Reshaping a nanobody against a lipoprotein

The patch of this lipoprotein covered by the nanobody was a mix of helices and loops, with hydrophobic side chains lying among acidic and basic ones. The nanobody reached it with all three binding loops (CDR1, CDR2 and CDR3) and part of its framework. None of these designs was made or tested in a lab, so every structure and binding effect is a prediction.

Target sequence: MQRTTDMKKSLLMLILLTSCNAFADKIPNSIENLIAVFDTRTHSLESGVLSIKYSKQKLHIDAADAMFEGICTDLSMHKWKPETIKKIRLLNVSLDQGFEIDAGGAECKKTGKMTFDEARAYRQGFIKPIP

Starting nanobody: QVQLVESGGGLVQAGGSLRLSCVVSGSISSSAIMGWYRQAPGKQRELVAAINSRGTTYYVDSVKGRFTISKDNAKKTVYLQMNSLKPEDTADYFCNLMALGEDEGSVWGQGTQVTVSS

Folding the sequences together gives this model.
Amino acid sequence: MQRTTDMKKSLLMLILLTSCNAFADKIPNSIENLIAVFDTRTHSLESGVLSIKYSKQKLHIDAADAMFEGICTDLSMHKWKPETIKKIRLLNVSLDQGFEIDAGGAECKKTGKMTFDEARAYRQGFIKPIP
Amino acid sequence: QVQLVESGGGLVQAGGSLRLSCVVSGSISSSAIMGWYRQAPGKQRELVAAINSRGTTYYVDSVKGRFTISKDNAKKTVYLQMNSLKPEDTADYFCNLMALGEDEGSVWGQGTQVTVSS
């Protein structure tokens, strides 16, 4: 009886420590400035996943492409490492609609020699609706 | 139906200035984001500057301190003031309304050419 109670407390402590140890990574300052333009509520970077909650109730796919393109442009002009952003999640204010982009800095680097239409088509291939 | 019309491009010597204008016709959302893009020959189109409805701005590093994006809500006009121009700034410049919500589509202007001679 005492041992079972102690294990539950230890599990609770481990869960709390795991939650506290899930620190957000530092977002490059230039990306912070970019995000600030896009009428967002919150954003975070964790393990290469950039998550952004928008103020709008429903996001158009062009908003997802605009954010992705903006990130790619920012990488080309600044010194942050491509692996800093590996995936991008864009969600509405209710967290029930948006887009997941299974791409980041590495894919951005590949667009550097593409035409505008080629780069747009390449980026769009990574954008998937949620749900 | 929203339309964007750019003006103010032209030929200018290095070190000179130009002011681009983008006039919006039609109704736009109170949360609209306006951007200036450019496309040099043989290069991809790239975002240069953006401004939101609250006046928050973004610039790519290569134009910071030289270019200023601004807007006049009464005239439905977005400006790009380009100072200390360099030959590398030579491009077609496009105004863009960025779609953010379900009731707005993304819109592009037809572009205005800027040529900076050495």

Residues are numbered sequentially along each chain, without an antibody numbering scheme. All substitutions were in the binder, and each trial was built on and compared with the best design so far.

The first trial paired Arg54Phe with Tyr58Gly in CDR2 and gave a large predicted loss. Arg54 had formed a salt bridge with the target's Asp39, while Tyr58 had rested against target Asn33 and Leu34 and hydrogen-bonded to Asp74. Phenylalanine has no charge and glycine no side chain, which may explain why the binder could no longer be placed reliably.

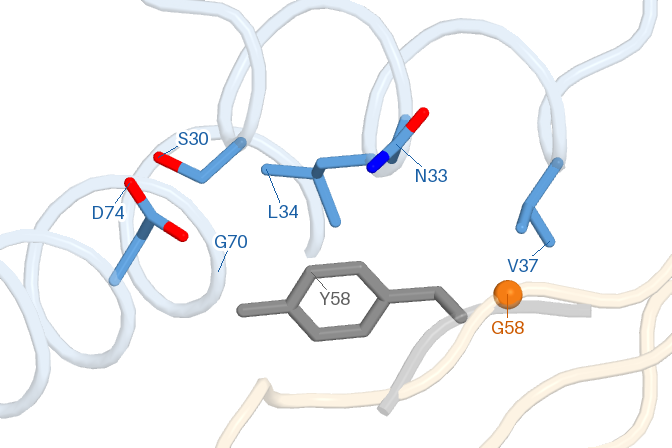
Tyr58Gly near target Asn33, Leu34 and Asp74, with the old side chain in gray, the new one in orange and target residues in blue. These views use one predicted model apiece and draw its polar contacts as dashes; a bond that most other predictions lack is treated as absent in the text.

Tyr58Leu with Leu100Ile left predicted binding about the same, and neither was kept. Leu58 gave up the hydrogen bond to target Asp74 but still met Asn33 and Leu34, and added Val37. In CDR3, Ile100 traded target Ala63 for Phe38, Tyr54 and a backbone hydrogen bond with His60. Gains and losses may have cancelled.

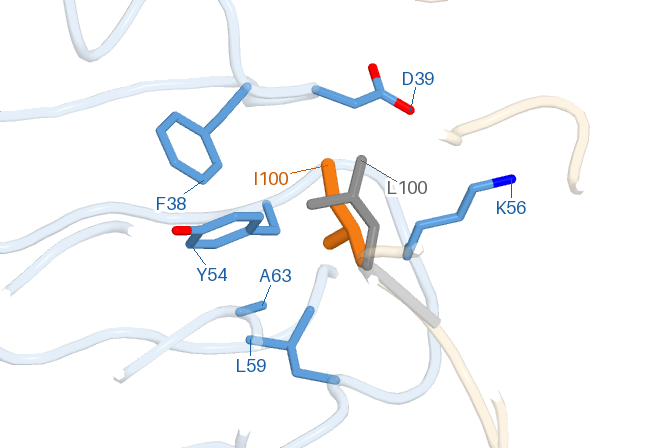
Leu100Ile with target Phe38, Tyr54 and Ala63.

With Tyr58Lys and Leu100Lys, the binder was far less likely to bind, by the model. No dependable arrangement of the complex emerged. Both original side chains had lain against nonpolar groups on the target, where burying a lysine's charge would probably be costly.

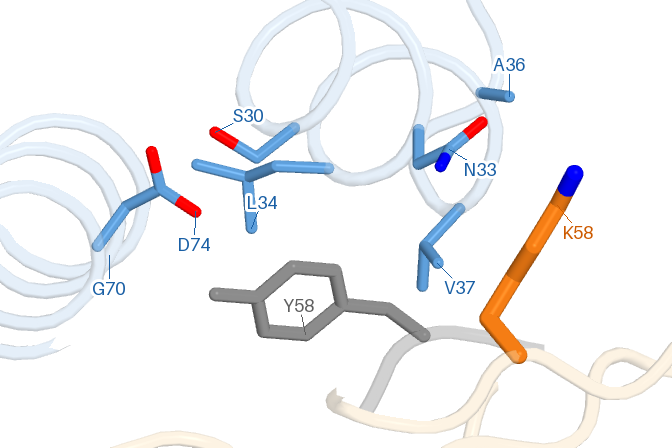
Tyr58Lys with target Asn33, Leu34 and Asp74.

Ala32Asn in CDR1 and Ser106Glu in CDR3 together produced a large predicted gain. Position 32 had no lasting target contact before or after. Ser106 had only grazed the target's Asp62, whereas Glu106 lay against it and made a hydrogen bond through its backbone, despite their like charges. Elsewhere, binder Ser31 gained a hydrogen bond to target Asp39, binder Tyr37 gained one to target Glu69, and binder Met98 reached target Asp62. The loops may have settled into a better fit, though neither substitution could be credited alone. Both were carried forward.

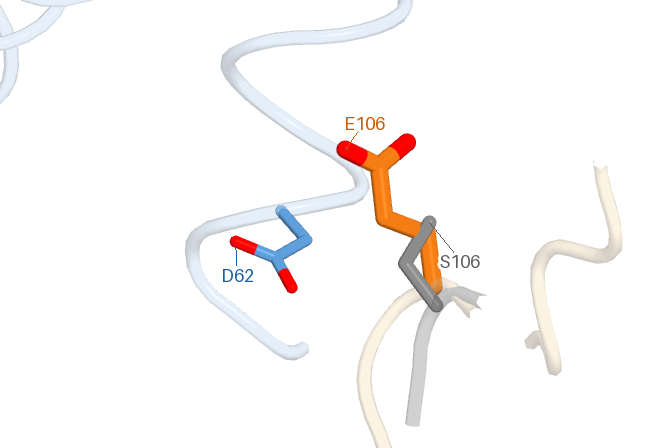
Ser106Glu beside target Asp62.

Tyr58His, on its own, made the modelled interface deteriorate sharply. Histidine touched target Leu34 and Val37 but lost Asn33 and the hydrogen bond to Asp74, and nearby binder Val60 left target Met77. The smaller, more polar ring seemed to match neither tyrosine's reach nor leucine's hydrophobic packing.

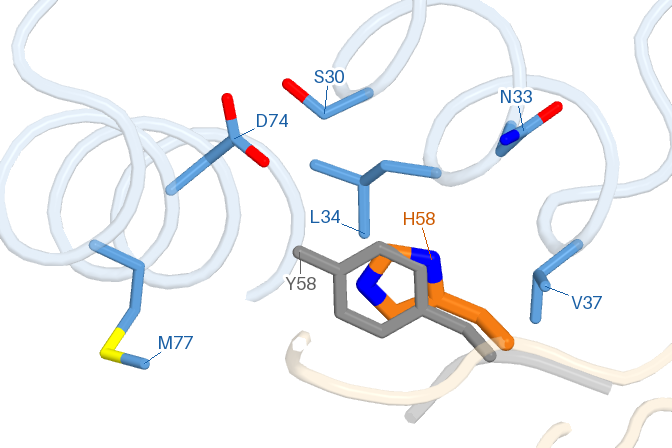
Tyr58His with target Asn33, Leu34, Val37 and Asp74.

Asp103Phe in CDR3 was predicted to weaken binding greatly. The aspartate had formed a salt bridge with the target's Lys58, and phenylalanine merely brushed His60. Binder Ser31 also lost its bond to target Asp39. New contacts elsewhere did not compensate, suggesting that the charge pair was worth more here than a large hydrophobic ring.

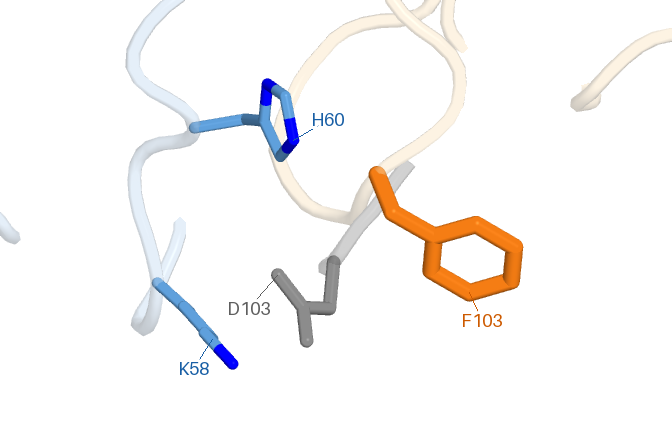
Asp103Phe with target Lys58 and His60.

Asn32Ala combined with Met98Leu was expected to hurt badly. Position 32 still had no regular partner on the target, but the neighboring Ser31 lost its hydrogen bond to target Asp39. In CDR3, Leu98 sat against target Phe38 instead of methionine's partners, Asp62 and Ala63. This trial alone could not separate the two effects.

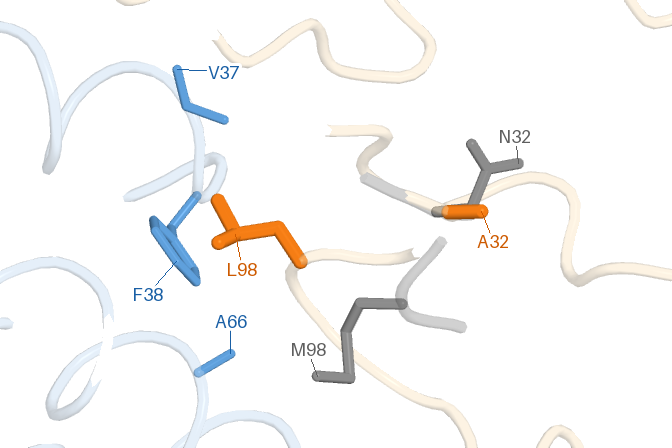
Met98Leu and Asn32Ala near target Val37, Phe38 and Ala66, with the old binder laid onto the new pose.

Ser31Tyr with Glu102Arg brought a predicted loss. Tyr31 dropped serine's hydrogen bond to target Asp39 and found no stable replacement. Glu102 had lightly touched target Lys58 and His60, and arginine held on to neither, perhaps repelled by the lysine.

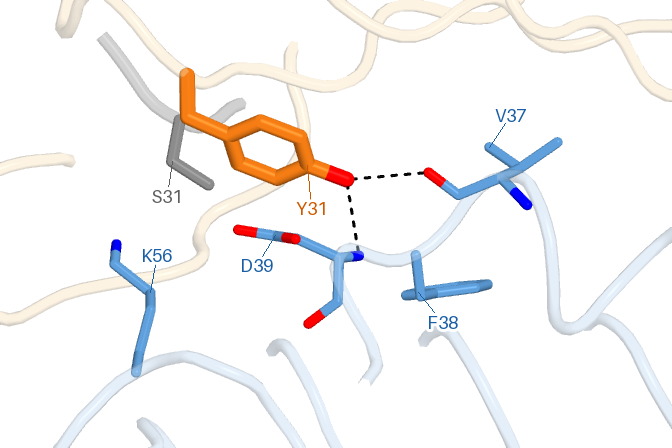
Ser31Tyr with target Asp39 and Lys56.

The modelled interface deteriorated severely with Ser31Ala and Ile33Val, both in CDR1. Alanine lacked the hydroxyl that had bonded to target Asp39 and only skimmed Lys56. Valine, one carbon smaller than isoleucine, kept target Val37 but no longer reached Phe38. Either small deletion could have mattered.

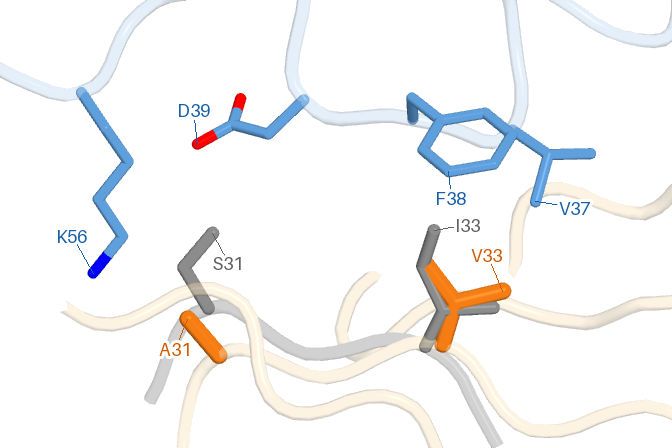
Ile33Val and Ser31Ala with target Val37, Phe38, Asp39 and Lys56.

Arg54His and Gly101Leu made for a large predicted loss. Histidine, shorter and mostly uncharged, reduced the salt bridge with target Asp39 to a glancing contact. In CDR3, Leu101 leaned on target Lys56, which glycine had scarcely touched. The missing charge pair was a plausible cause, as was reduced loop flexibility.

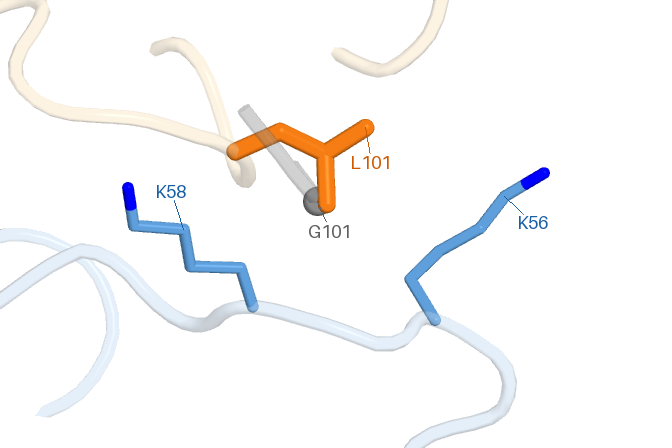
Gly101Leu with target Lys56 and Lys58.

Ser31Ile together with Glu102Met left the binder much less likely to bind, by the model. Isoleucine exchanged the hydrogen bond to target Asp39 for packing against Lys56. Methionine removed a negative charge near target Lys58 and made only faint contact with Lys56 and His60. Hydrophobic side chains seemed a poor match for this charged stretch.

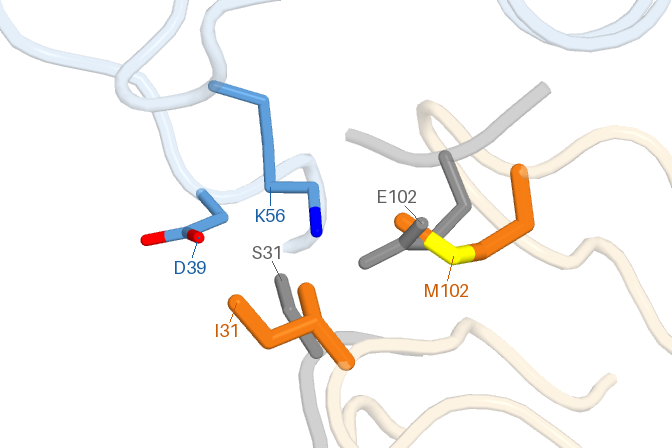
Ser31Ile and Glu102Met with target Asp39 and Lys56.

Ile33Gly plus Gly105Ile was predicted to weaken binding considerably. Gly33 gave up the packing against target Val37 and Phe38, while Ile105 in CDR3 hardly met target Asp62. The binder shifted on the target, losing the contacts of its Ser31 with Asp39 and its Met98 with Asp62. Removing a hydrophobic support may have let it slide.

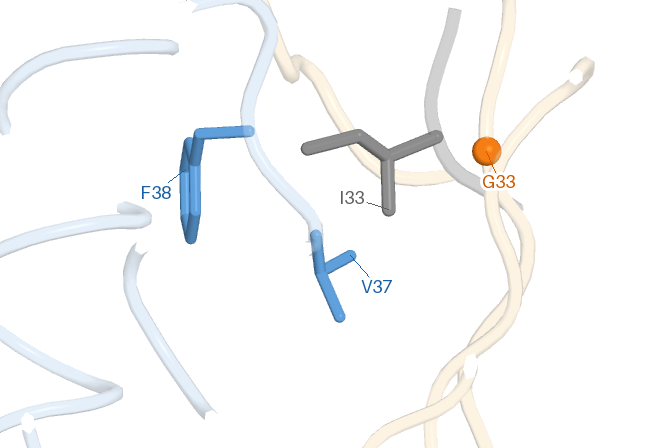
Ile33Gly with target Val37 and Phe38.

A large predicted loss followed Tyr58Met and Gly101Trp. Like histidine, methionine touched target Leu34 and Val37 but missed Asn33 and Asp74. Tryptophan spread across target Tyr54, Lys56 and Leu59, far more surface than glycine had covered, yet that did not rescue the pair.

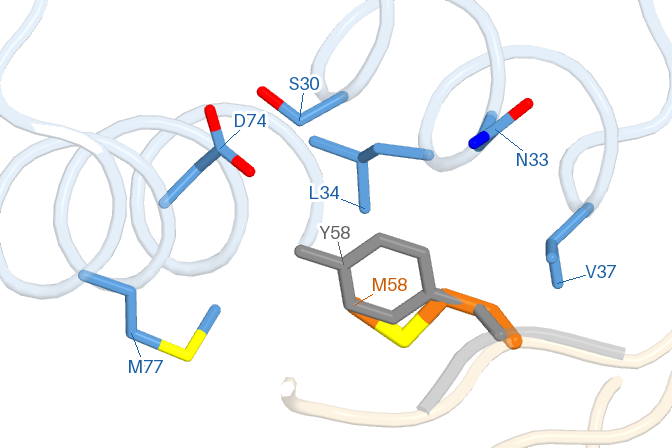
Tyr58Met with target Asn33, Leu34, Val37 and Asp74.

Thr56Ile in CDR2 made no real difference to predicted binding and was not kept. Isoleucine extended threonine's contact with target Ala36 to Val37, and binder Asn52 gained a hydrogen bond to Ala36's backbone, while binder Glu106 stopped packing against target Asp62. The position apparently tolerated either branched side chain.

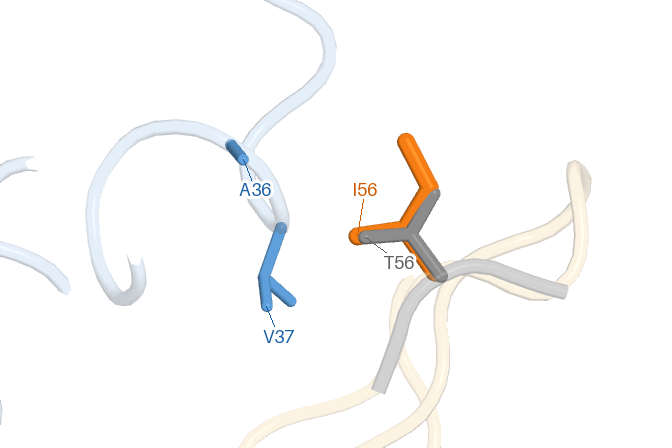
Thr56Ile with target Ala36 and Val37.

Met98Leu by itself improved the modelled interface and was carried forward. Leucine lay against target Asp62 and Ala63 just as methionine had, so the contacts did not explain the gain, though a less flexible side chain may cost less to hold in place. The result pointed to Asn32Ala, or the combination, as the source of the earlier loss, hinting that Asn32 supported CDR1 indirectly.

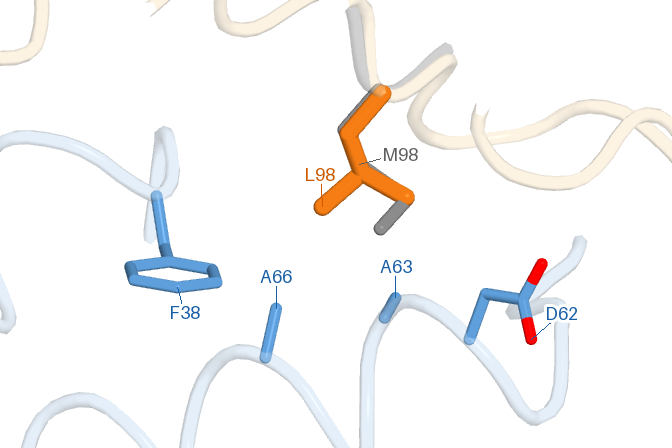
Met98Leu with target Phe38, Asp62, Ala63 and Ala66.

Arg54Lys with Glu104Gly gave a predicted gain, and both were kept. Lysine preserved the salt bridge with target Asp39, and position 104 remained in marginal contact with target His60. Binder Leu100 gained a backbone hydrogen bond with His60 and packing against Ala63, while binder Glu106 moved away from target Asp62, though close to the similarly charged Glu69. Glycine may have let CDR3 relax, but neither substitution was tried alone.

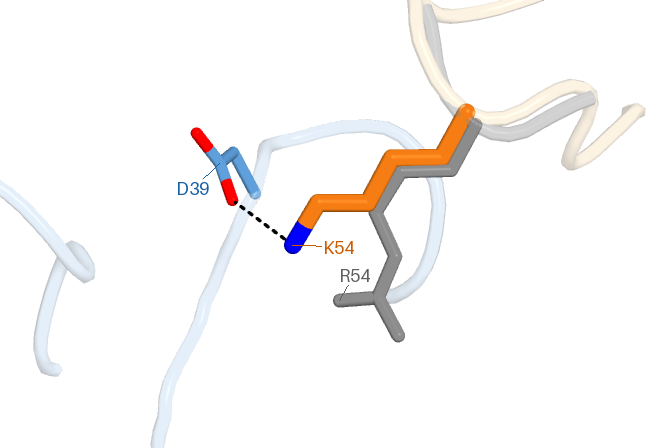
Arg54Lys beside target Asp39.

That design was the best overall. It carried Ala32Asn, Arg54Lys, Met98Leu, Glu104Gly and Ser106Glu, with a confidently modelled interface and a large predicted gain over the start.

Final nanobody: QVQLVESGGGLVQAGGSLRLSCVVSGSISSSNIMGWYRQAPGKQRELVAAINSKGTTYYVDSVKGRFTISKDNAKKTVYLQMNSLKPEDTADYFCNLLALGEDGGEVWGQGTQVTVSS

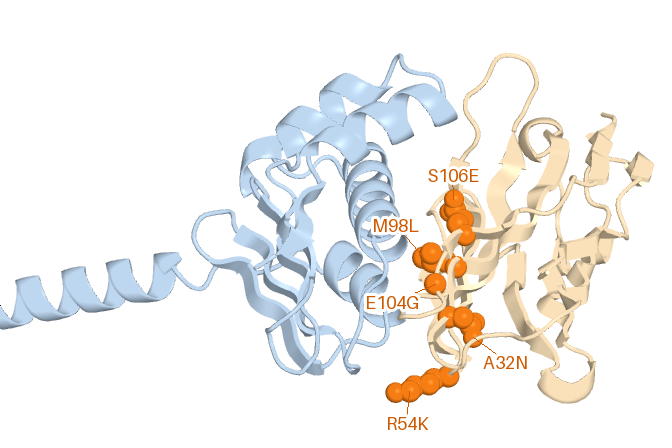
The whole final complex, with the target in pale blue, the binder in pale orange and side chains that differ from the start as orange spheres.

For this target, the predictions favor a hydrophobic center with matched polar edges. On the binder, that means Ile33 against target Val37 and Phe38, Leu98 against Asp62 and Ala63, and Leu100 against Phe38, Tyr54 and Ala63. Binder position 58 does well with tyrosine, which covers target Asn33 and Leu34 and reaches Asp74, although leucine was tolerated in one pairing. Target Asp39 appears to want a small hydrogen-bonding residue at binder position 31 and a long positive one at 54, while target Lys58 favors acidic neighbors at binder positions 102 and 103.

The predictions also favor keeping Asn32 with Glu106, and glycine at 101, 104 and 105, though that evidence comes from paired substitutions. The binder's framework Tyr37, Arg45 and Trp108, which meet target Phe116, were never varied. The changes to avoid, by the model, are lysines at the packing positions 58 and 100, shrinking Ile33, and replacing the binder's polar contacts with hydrophobic bulk.